Student: The target is a DUF222 domain-containing protein from Rathayibacter. Its site is a largely helical patch, rich in leucine, that also carries arginines and an aspartate. How does a minibinder cover so much greasy surface while accommodating those charges?

The target sequence is: MGTIDACRLLADRVEALAASDPPPRALIRAVARDIAGIRGGFLGPLDLLSGGRNRIRGRGFAEPYDDDTRGQARHFAGVAGATLHLGGPLAHLLLRTVGGDAAGSADDRLTRRAVEWSRLLRRGRLPVGDAGEWIRREICDCG

The starting binder, 64 residues long, is: MSEEERKKIEGFLNAINRKSAKELEDILADFKEETGMSDEEAEAMKKEFADFYNFFLKLYKENQ

A model of the two together, with the target as the first chain:
């Protein structure tokens, strides 16, 4: 397979950003900016819908989260960033209404996991030092 | 605000405006059922979504 493992690269980049032991919100903001090109201000949620950057193109996501777009790393990082402004439920609804996340799609399932990841970090239930390993375990294709 | 930022806001407003009130209500109803939120939580969510939309509508109008 000559394709890039985007999910492992996502997890590796999250681990690198977490190495300085940043506060949870700072980690999430850095992940959204570095991986998805999502602004930190009020336009961040709109960047998720129609902009940003697909900095880690490829596959490597577990079957429930995989689609043929090669943009799932951007999707994960961007959703996590949007929760900082909107909270999880509103970010999810925004994607359902105008973001193309059809109910039950791979994108919708990945959105739920990105919201969960962000919440666990912000509530202190997932230490930032474990943020990348969570992605490897829960999101990436283990095979 | 930059022209790029203004166009991004306009795009969002237009995307919402293309949907009918019925379409938006159906999406919210389906979302409420899937998530198990209460009637009160769903009404709060609807208000939060409207507030988000109106924030950008106001910003767009102020920068014409």
């Amino acid at each position: 397979m000559g394709t890039i493992d985007a999910c492992r690269l996502l997890a590796d980049r999250v681990e690198a950003l977490a190495a300085s032991d940043p506060p949870p919100r700072a980690l999430i903001r850095a992940v959204a900016r570095d991986i998805a090109g999502i602004r930190g201000g009020f336009l961040g949620p709109l960047d998720l819908l129609s902009g940003g950057r697909n900095r880690i193109r490829g596959r490597g996501f577990a079957e429930p989260y995989d689609d043929d777009t090669r943009g799932q790393a951007r999707h994960f990082a961007g959703v996590a960033g949007a929760t900082l402004h909107l909270g999880g439920p509103l970010a999810h609804l925004l994607l359902r209404t105008v973001g193309g996340d059809a109910a039950g799609s791979a994108d919708d399932r990945l959105t739920r996991r990105a919201v969960e990841w962000s919440r666990l970090l912000r509530r202190g239930r997932l230490p930032v030092g474990d943020a990348g390993e969570w992605i490897r375990r829960e999101i990436c294709d283990c095979g | 605000m930059s022209e790029e930022e203004r166009k991004k806001i306009e795009g969002f407003l237009n995307a919402i405006n293309r949907k009918s009130a019925k379409e938006l209500e159906d999406i919210l109803a389906d979302f409420k059922e899937e998530t198990g939120m209460s009637d009160e939580e769903a009404e709060a969510m609807k208000k939060e979504f409207a507030d988000f939309y109106n924030f950008f509508l106001k910003l767009y109008k102020e920068n014409q």

Tutor: We can explore that by comparing each mutant with the current lead, initially the starting design. None of these binders has been made or assayed, so all structures and binding effects are predictions.

Student: What happens with Ala15 to Phe in the binder's first helix, plus Met45 to Leu and Phe52 to Val in its third?

Tutor: Predicted binding is much weaker. Phe15 keeps the contact with target Val98 and adds Thr97, while Leu45 retains methionine's partners. Phe52, however, lies against target Pro45, Leu46, Leu86 and Leu94, whereas valine only grazes Leu86 and Leu90. Losing that ring is a plausible cause, though the substitutions are not separated.

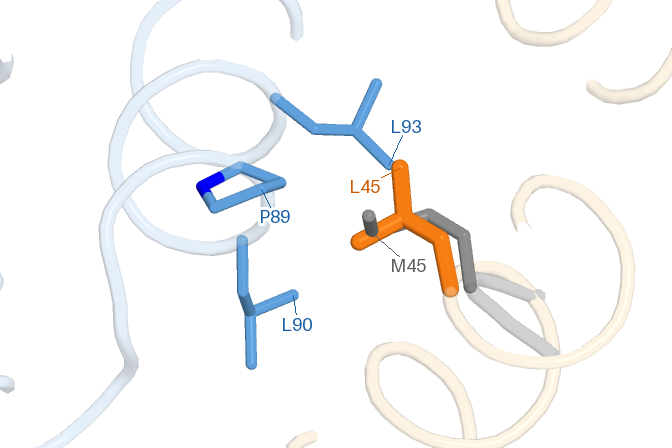
Met45 to Leu beside target Pro89, Leu90 and Leu93, with the old side chain gray, the new one orange and target residues blue. Here and below, any dashes link polar atoms that lie close in one sampled model; the text counts only contacts that most of the models share.

Student: And Lys8 to Phe, in the first helix?

Tutor: Predicted affinity decreases sharply. Lysine forms a salt bridge with target Asp47, hydrogen-bonds to the backbone of Ser50 and rests against Leu46. Phenylalanine merely brushes this area. A ring with neither charge nor a hydrogen-bond donor seems poorly matched to such polar partners.

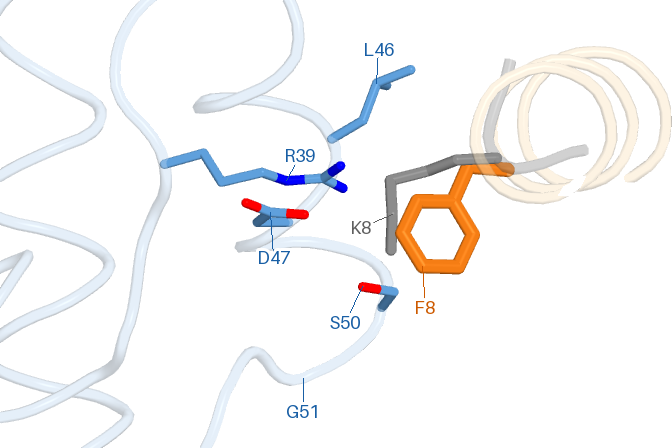
Lys8 to Phe near target Arg39, Leu46, Asp47 and Ser50.

Student: What about Phe49 to Glu, in the third helix?

Tutor: The calculation strongly disfavors it. Phe49 nestles among target Leu90, Leu93, Leu94 and Thr97, and the mutant cannot be placed reliably. Burying a carboxylate among leucines would probably strip away its water without offering a compensating charge.

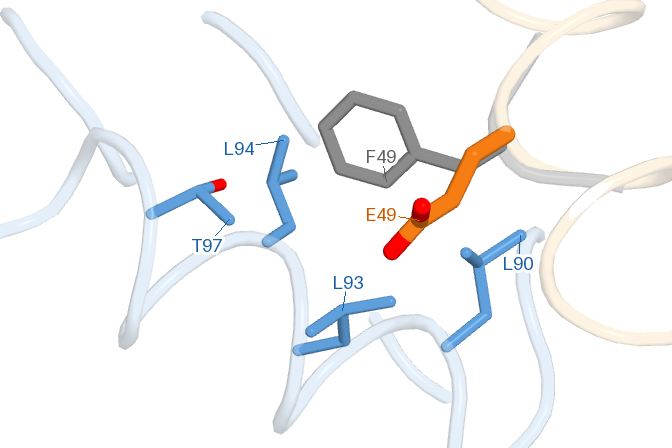
Phe49 to Glu, overlaid on the earlier pose, with target Leu90, Leu93, Leu94 and Thr97.

Student: How does its neighbor fare, with Glu48 to Thr?

Tutor: The predicted effect is strongly negative. Both side chains only skim target Leu90. Elsewhere, binder Glu4 loses its salt bridge to target Arg39, and binder Ile9 gains contact with target Leu46. These contacts do not readily explain so large a drop.

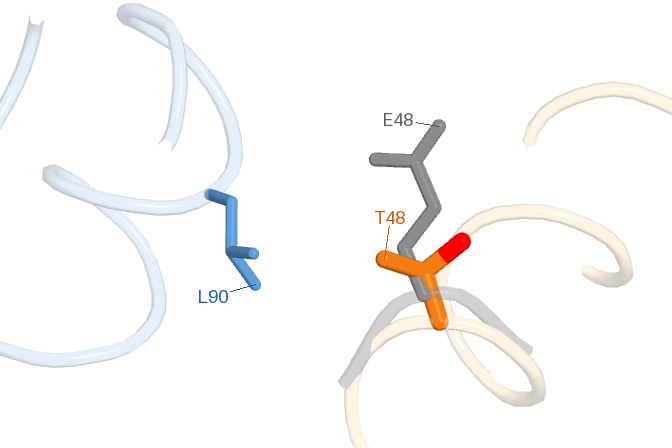
Glu48 to Thr beside target Leu90.

Student: Suppose Ile9 to Lys and Ile16 to Phe, in the first helix, accompany Ile27 to Ser in the second?

Tutor: That mutant badly underperforms in silico. In the current lead, Ile9 touches target Leu43, Ile16 meets target Val98, and Ile27 lies against target Arg96 and Thr97. The mutant has no dependable pose. Added charge, extra bulk or lost hydrophobic surface could each be responsible.

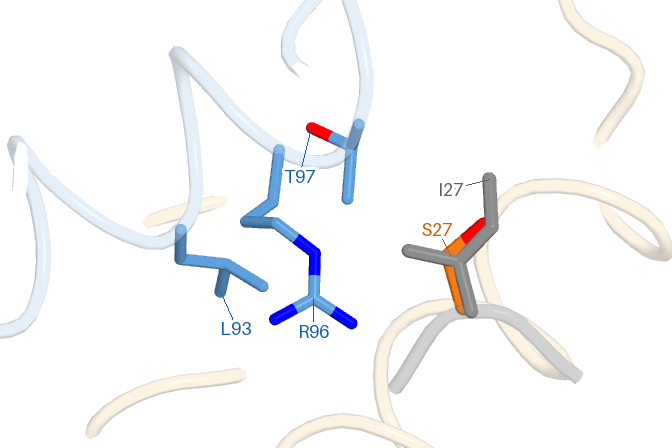
Ile27 to Ser near target Leu93, Arg96 and Thr97.

Student: What does Glu5 to Leu do in the first helix?

Tutor: Predicted binding is weaker. Glutamate both touches target Leu43 and pairs with Arg39. Leucine keeps the Leu43 contact but cannot form the salt bridge, which suggests that negative charge is worth more here than extra hydrophobicity.

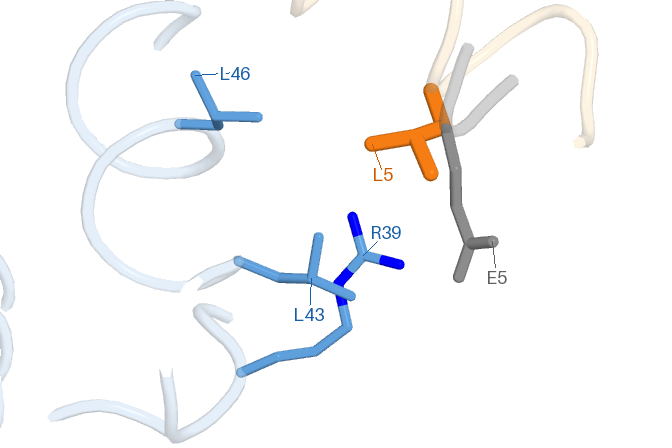
Glu5 to Leu beside target Arg39, Leu43 and Leu46.

Student: How about Phe12 to Trp in the first helix, with Glu48 to Phe and Phe49 to Leu?

Tutor: Predicted affinity decreases greatly. Phe12 sits against target Leu46, Leu49, Leu94 and Val98, and binder Phe49 covers the adjoining leucines. Enlarging one ring while removing the other may spoil the fit, but the mutant's placement is uncertain and the change at 48 could also contribute.

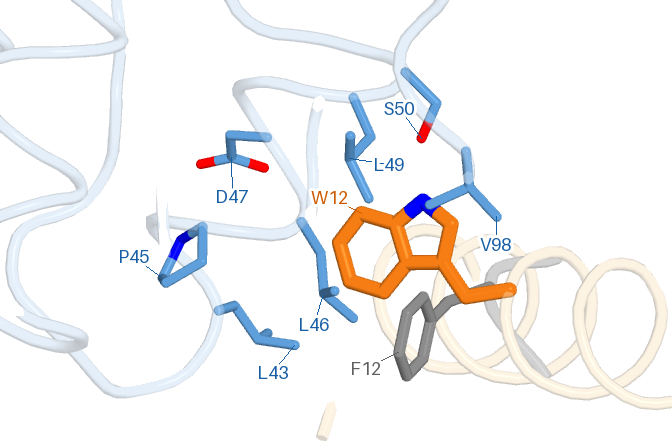
Phe12 to Trp, overlaid on the earlier pose, near target Leu43, Leu46, Leu49 and Val98.

Student: And Met45 to Val, in the third helix?

Tutor: The predicted effect is positive, and this mutant becomes the current lead. Valine touches target Pro89, Leu90 and Leu93, just as methionine does, so new partners do not explain the gain. Perhaps the short, branched side chain covers this patch while giving up less flexibility on binding.

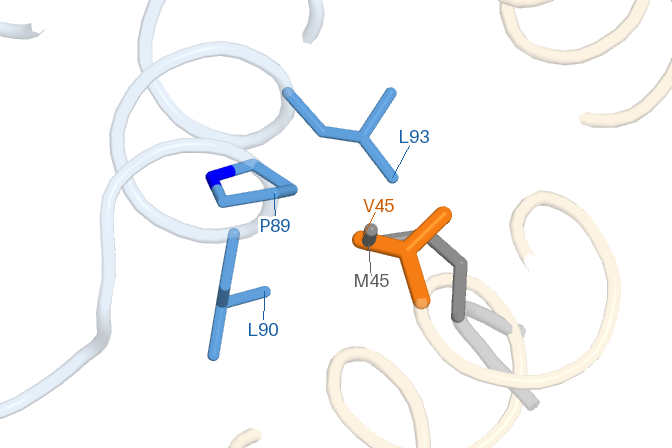
Met45 to Val beside target Pro89, Leu90 and Leu93.

Student: What follows from Glu4 to Gly in the first helix, with Leu24 to Ala and Phe31 to Tyr in the second?

Tutor: The combination is heavily disfavored by the calculation. Gly4 gives up the salt bridge to target Arg39, and Ala24 loses a faint contact with target Thr97. Tyr31 stays on target His92 and Leu93, exchanges Arg96 for Pro89, and hydrogen-bonds to His92. That new bond does not rescue the mutant, in which glycine may also loosen the helix.

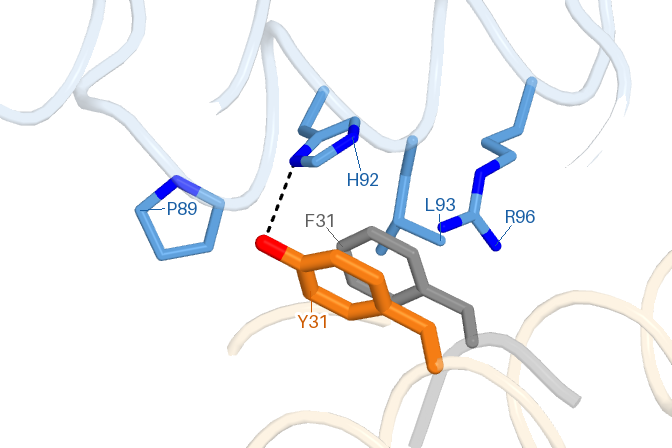
Phe31 to Tyr among target Pro89, His92, Leu93 and Arg96.

Student: What about Val45 to Arg?

Tutor: Predicted binding is far weaker. Arginine keeps valine's contact with target Pro89 but loses Leu90 and Leu93. Its long, charged side chain probably seeks water instead of settling onto the leucines.

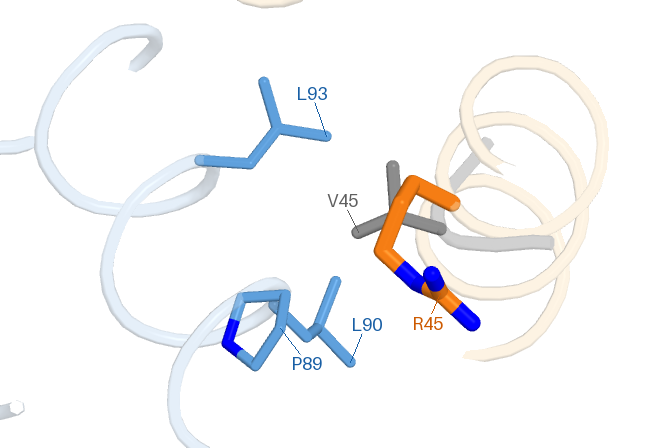
Val45 to Arg near target Pro89, Leu90 and Leu93.

Student: How do Ile9 to Met, Val45 to Ile and Phe52 to Trp fare together?

Tutor: They underperform in silico by a wide margin. Met9 keeps target Leu46 but loses Leu43, Ile45 retains valine's partners, and Trp52 loses target Leu46 while keeping Pro45, Leu86 and Leu94. All remain hydrophobic, so shape appears to matter too, although no single substitution can be blamed.

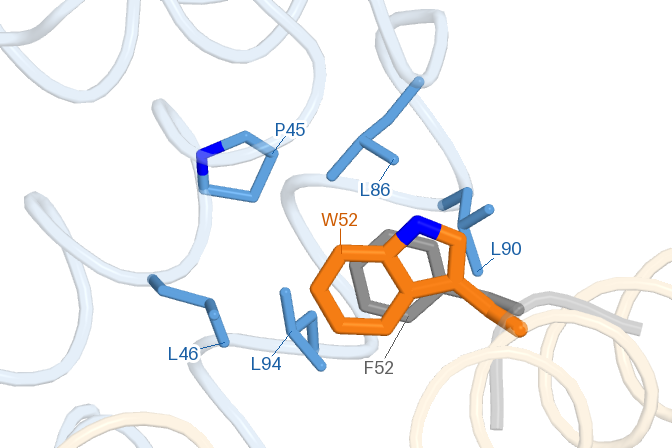
Phe52 to Trp among target Pro45, Leu46, Leu86, Leu90 and Leu94.

Student: And Glu4 to Arg, Glu5 to Arg and Ile16 to Leu, all in the first helix?

Tutor: Predicted affinity decreases. The glutamates' salt bridges to target Arg39 disappear. Arg4 finds no lasting partner, Arg5 still touches target Leu43, and Leu16 preserves the contact with target Val98. Reversing the charges beside an arginine is the likeliest explanation, consistent with Glu5 to Leu.

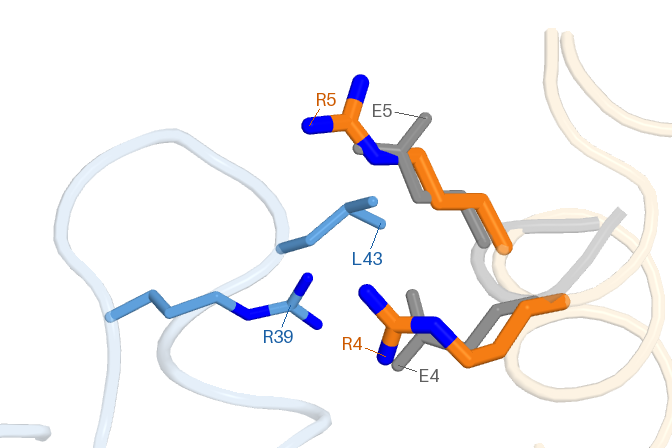
Glu4 to Arg and Glu5 to Arg near target Arg39 and Leu43.

Student: What happens with Glu5 to Asp, Glu34 to Ser and Leu59 to Val, one in each helix?

Tutor: Predicted binding is stronger, and all three join Val45 in the current lead. Asp5 preserves the salt bridge to target Arg39 and the contact with Leu43. Glu34 pairs with target Arg96 and Arg112 but lies near the like-charged Asp108. Ser34 instead hydrogen-bonds to Arg96 and, through its backbone, to Arg112, while binder Asp30 gains a salt bridge to Arg96. Neither residue at 59 has a steady contact in this comparison. Relief of repulsion may help, but the credit belongs to the set.

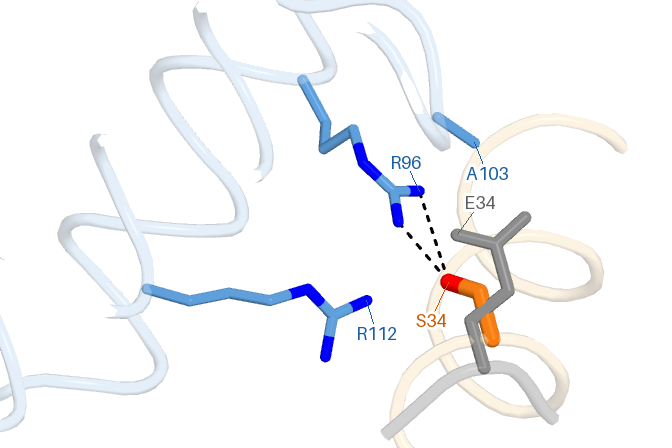
Glu34 to Ser beside target Arg96, Ala103 and Arg112.

Student: How about Lys8 to Arg, Ile16 to Trp and Phe31 to His?

Tutor: The predicted effect is large and negative. Arg8 still pairs with target Asp47 but no longer rests on Ser50, and Trp16 stays on target Val98. His31 leaves target Arg96 and hydrogen-bonds to the backbone of Pro89. Binder Phe12 also loses target Leu94, and binder Lys19 its hydrogen bond to target Thr97, so the bulkier residues may be displacing their neighbors.

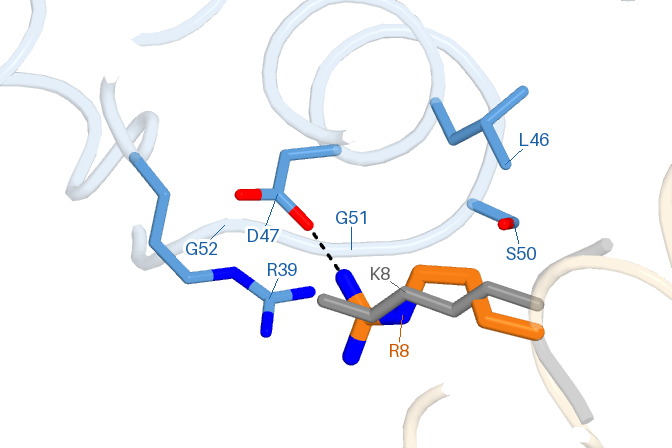
Lys8 to Arg near target Arg39, Leu46, Asp47 and Ser50.

Student: What does Val45 to Lys do?

Tutor: Predicted affinity decreases steeply. Like arginine, lysine retains target Pro89 and gives up Leu90 and Leu93. Binder Phe52 also slips off target Pro45. This supports the inference that binder position 45 suits a compact, nonpolar side chain.

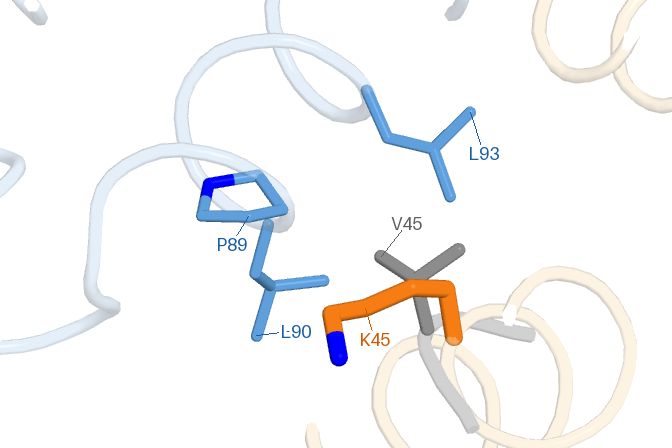
Val45 to Lys beside target Pro89, Leu90 and Leu93.

Student: And Leu28 to Phe and Asp30 to Trp in the second helix, with Glu48 to Phe?

Tutor: This mutant is strongly disfavored by the calculation. In the current lead, Asp30 pairs with target Arg96, while Leu28 and Glu48 lightly brush target Leu93 and Leu90, respectively. Tryptophan cannot form that salt bridge, and the added rings might crowd the interface, but there is no trustworthy pose to confirm this.

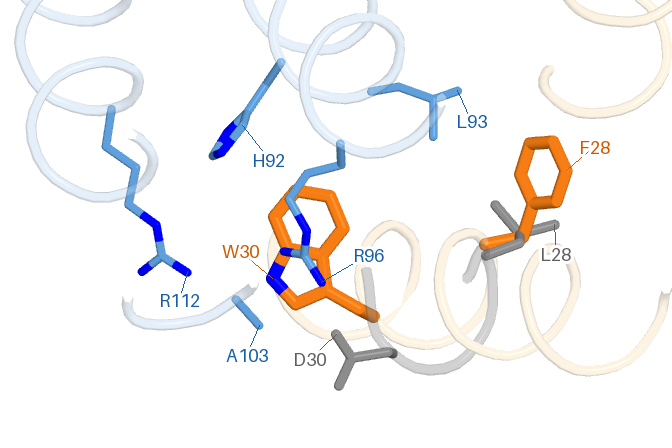
Asp30 to Trp and Leu28 to Phe near target His92, Leu93, Arg96 and Arg112.

Student: What about Phe31 to Glu, Glu48 to Met and Phe49 to Thr?

Tutor: Predicted binding is much weaker. Glu31 hydrogen-bonds to target His92 but loses Leu93 and Arg96. Thr49 scarcely reaches the leucines that phenylalanine covers, and binder Ser34 loses its hydrogen bonds to the target. Met48 does settle onto target Leu90, apparently too little to replace the missing rings.

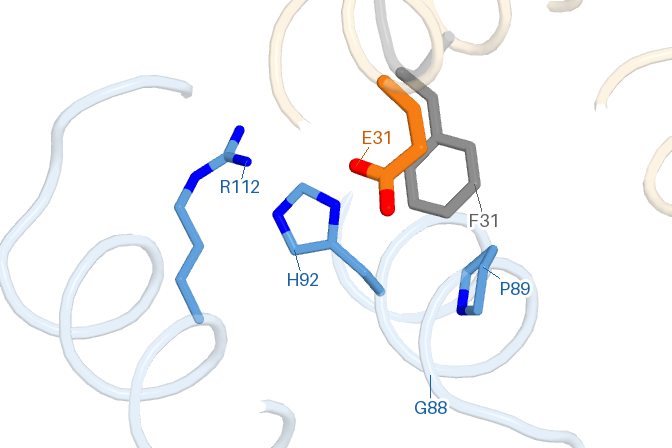
Phe31 to Glu, with the old binder overlaid on the new pose, near target Pro89, His92 and Arg112.

Student: Which design comes out best overall?

Tutor: The one carrying Glu5 to Asp, Glu34 to Ser, Met45 to Val and Leu59 to Val. It far outperforms the starting design in silico, and its interface is predicted with confidence.

Its sequence is: MSEEDRKKIEGFLNAINRKSAKELEDILADFKESTGMSDEEAEAVKKEFADFYNFFLKVYKENQ

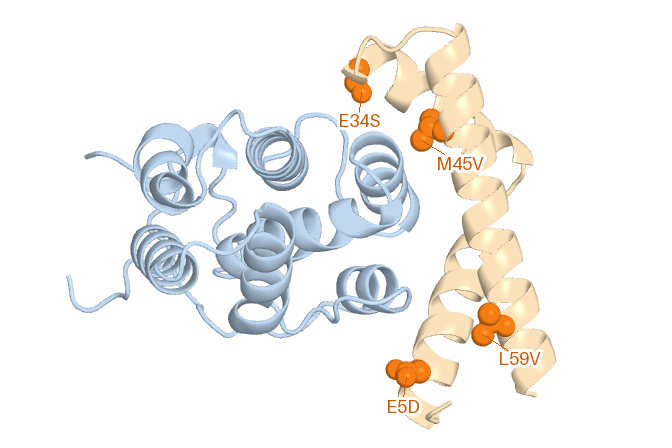
The final complex, with the target pale blue, the binder pale orange and side chains that differ from the start as orange spheres.

Student: So what does this target want from a binder?

Tutor: The predictions favor a closely fitted hydrophobic center, with binder Phe12, Phe31, Phe49 and Phe52 covering the target's leucines. Among those, only Phe49 is changed on its own, so the case for the others rests on contacts and combined substitutions. Binder Ile9, Ile16, Ile27, Phe55 and Phe56 extend that surface, and compact valine does best at position 45.

Around the center, the predictions favor matched polar groups: an acid at binder position 5 for target Arg39, lysine at 8 for target Asp47, and Asp30 with Ser34 facing target Arg96 and Arg112. They also favor keeping binder Glu48, for unclear reasons. They disfavor charge at binder positions 45 and 49, loss of the salt bridges at 5 and 8, and combinations that shrink or enlarge the central phenylalanines.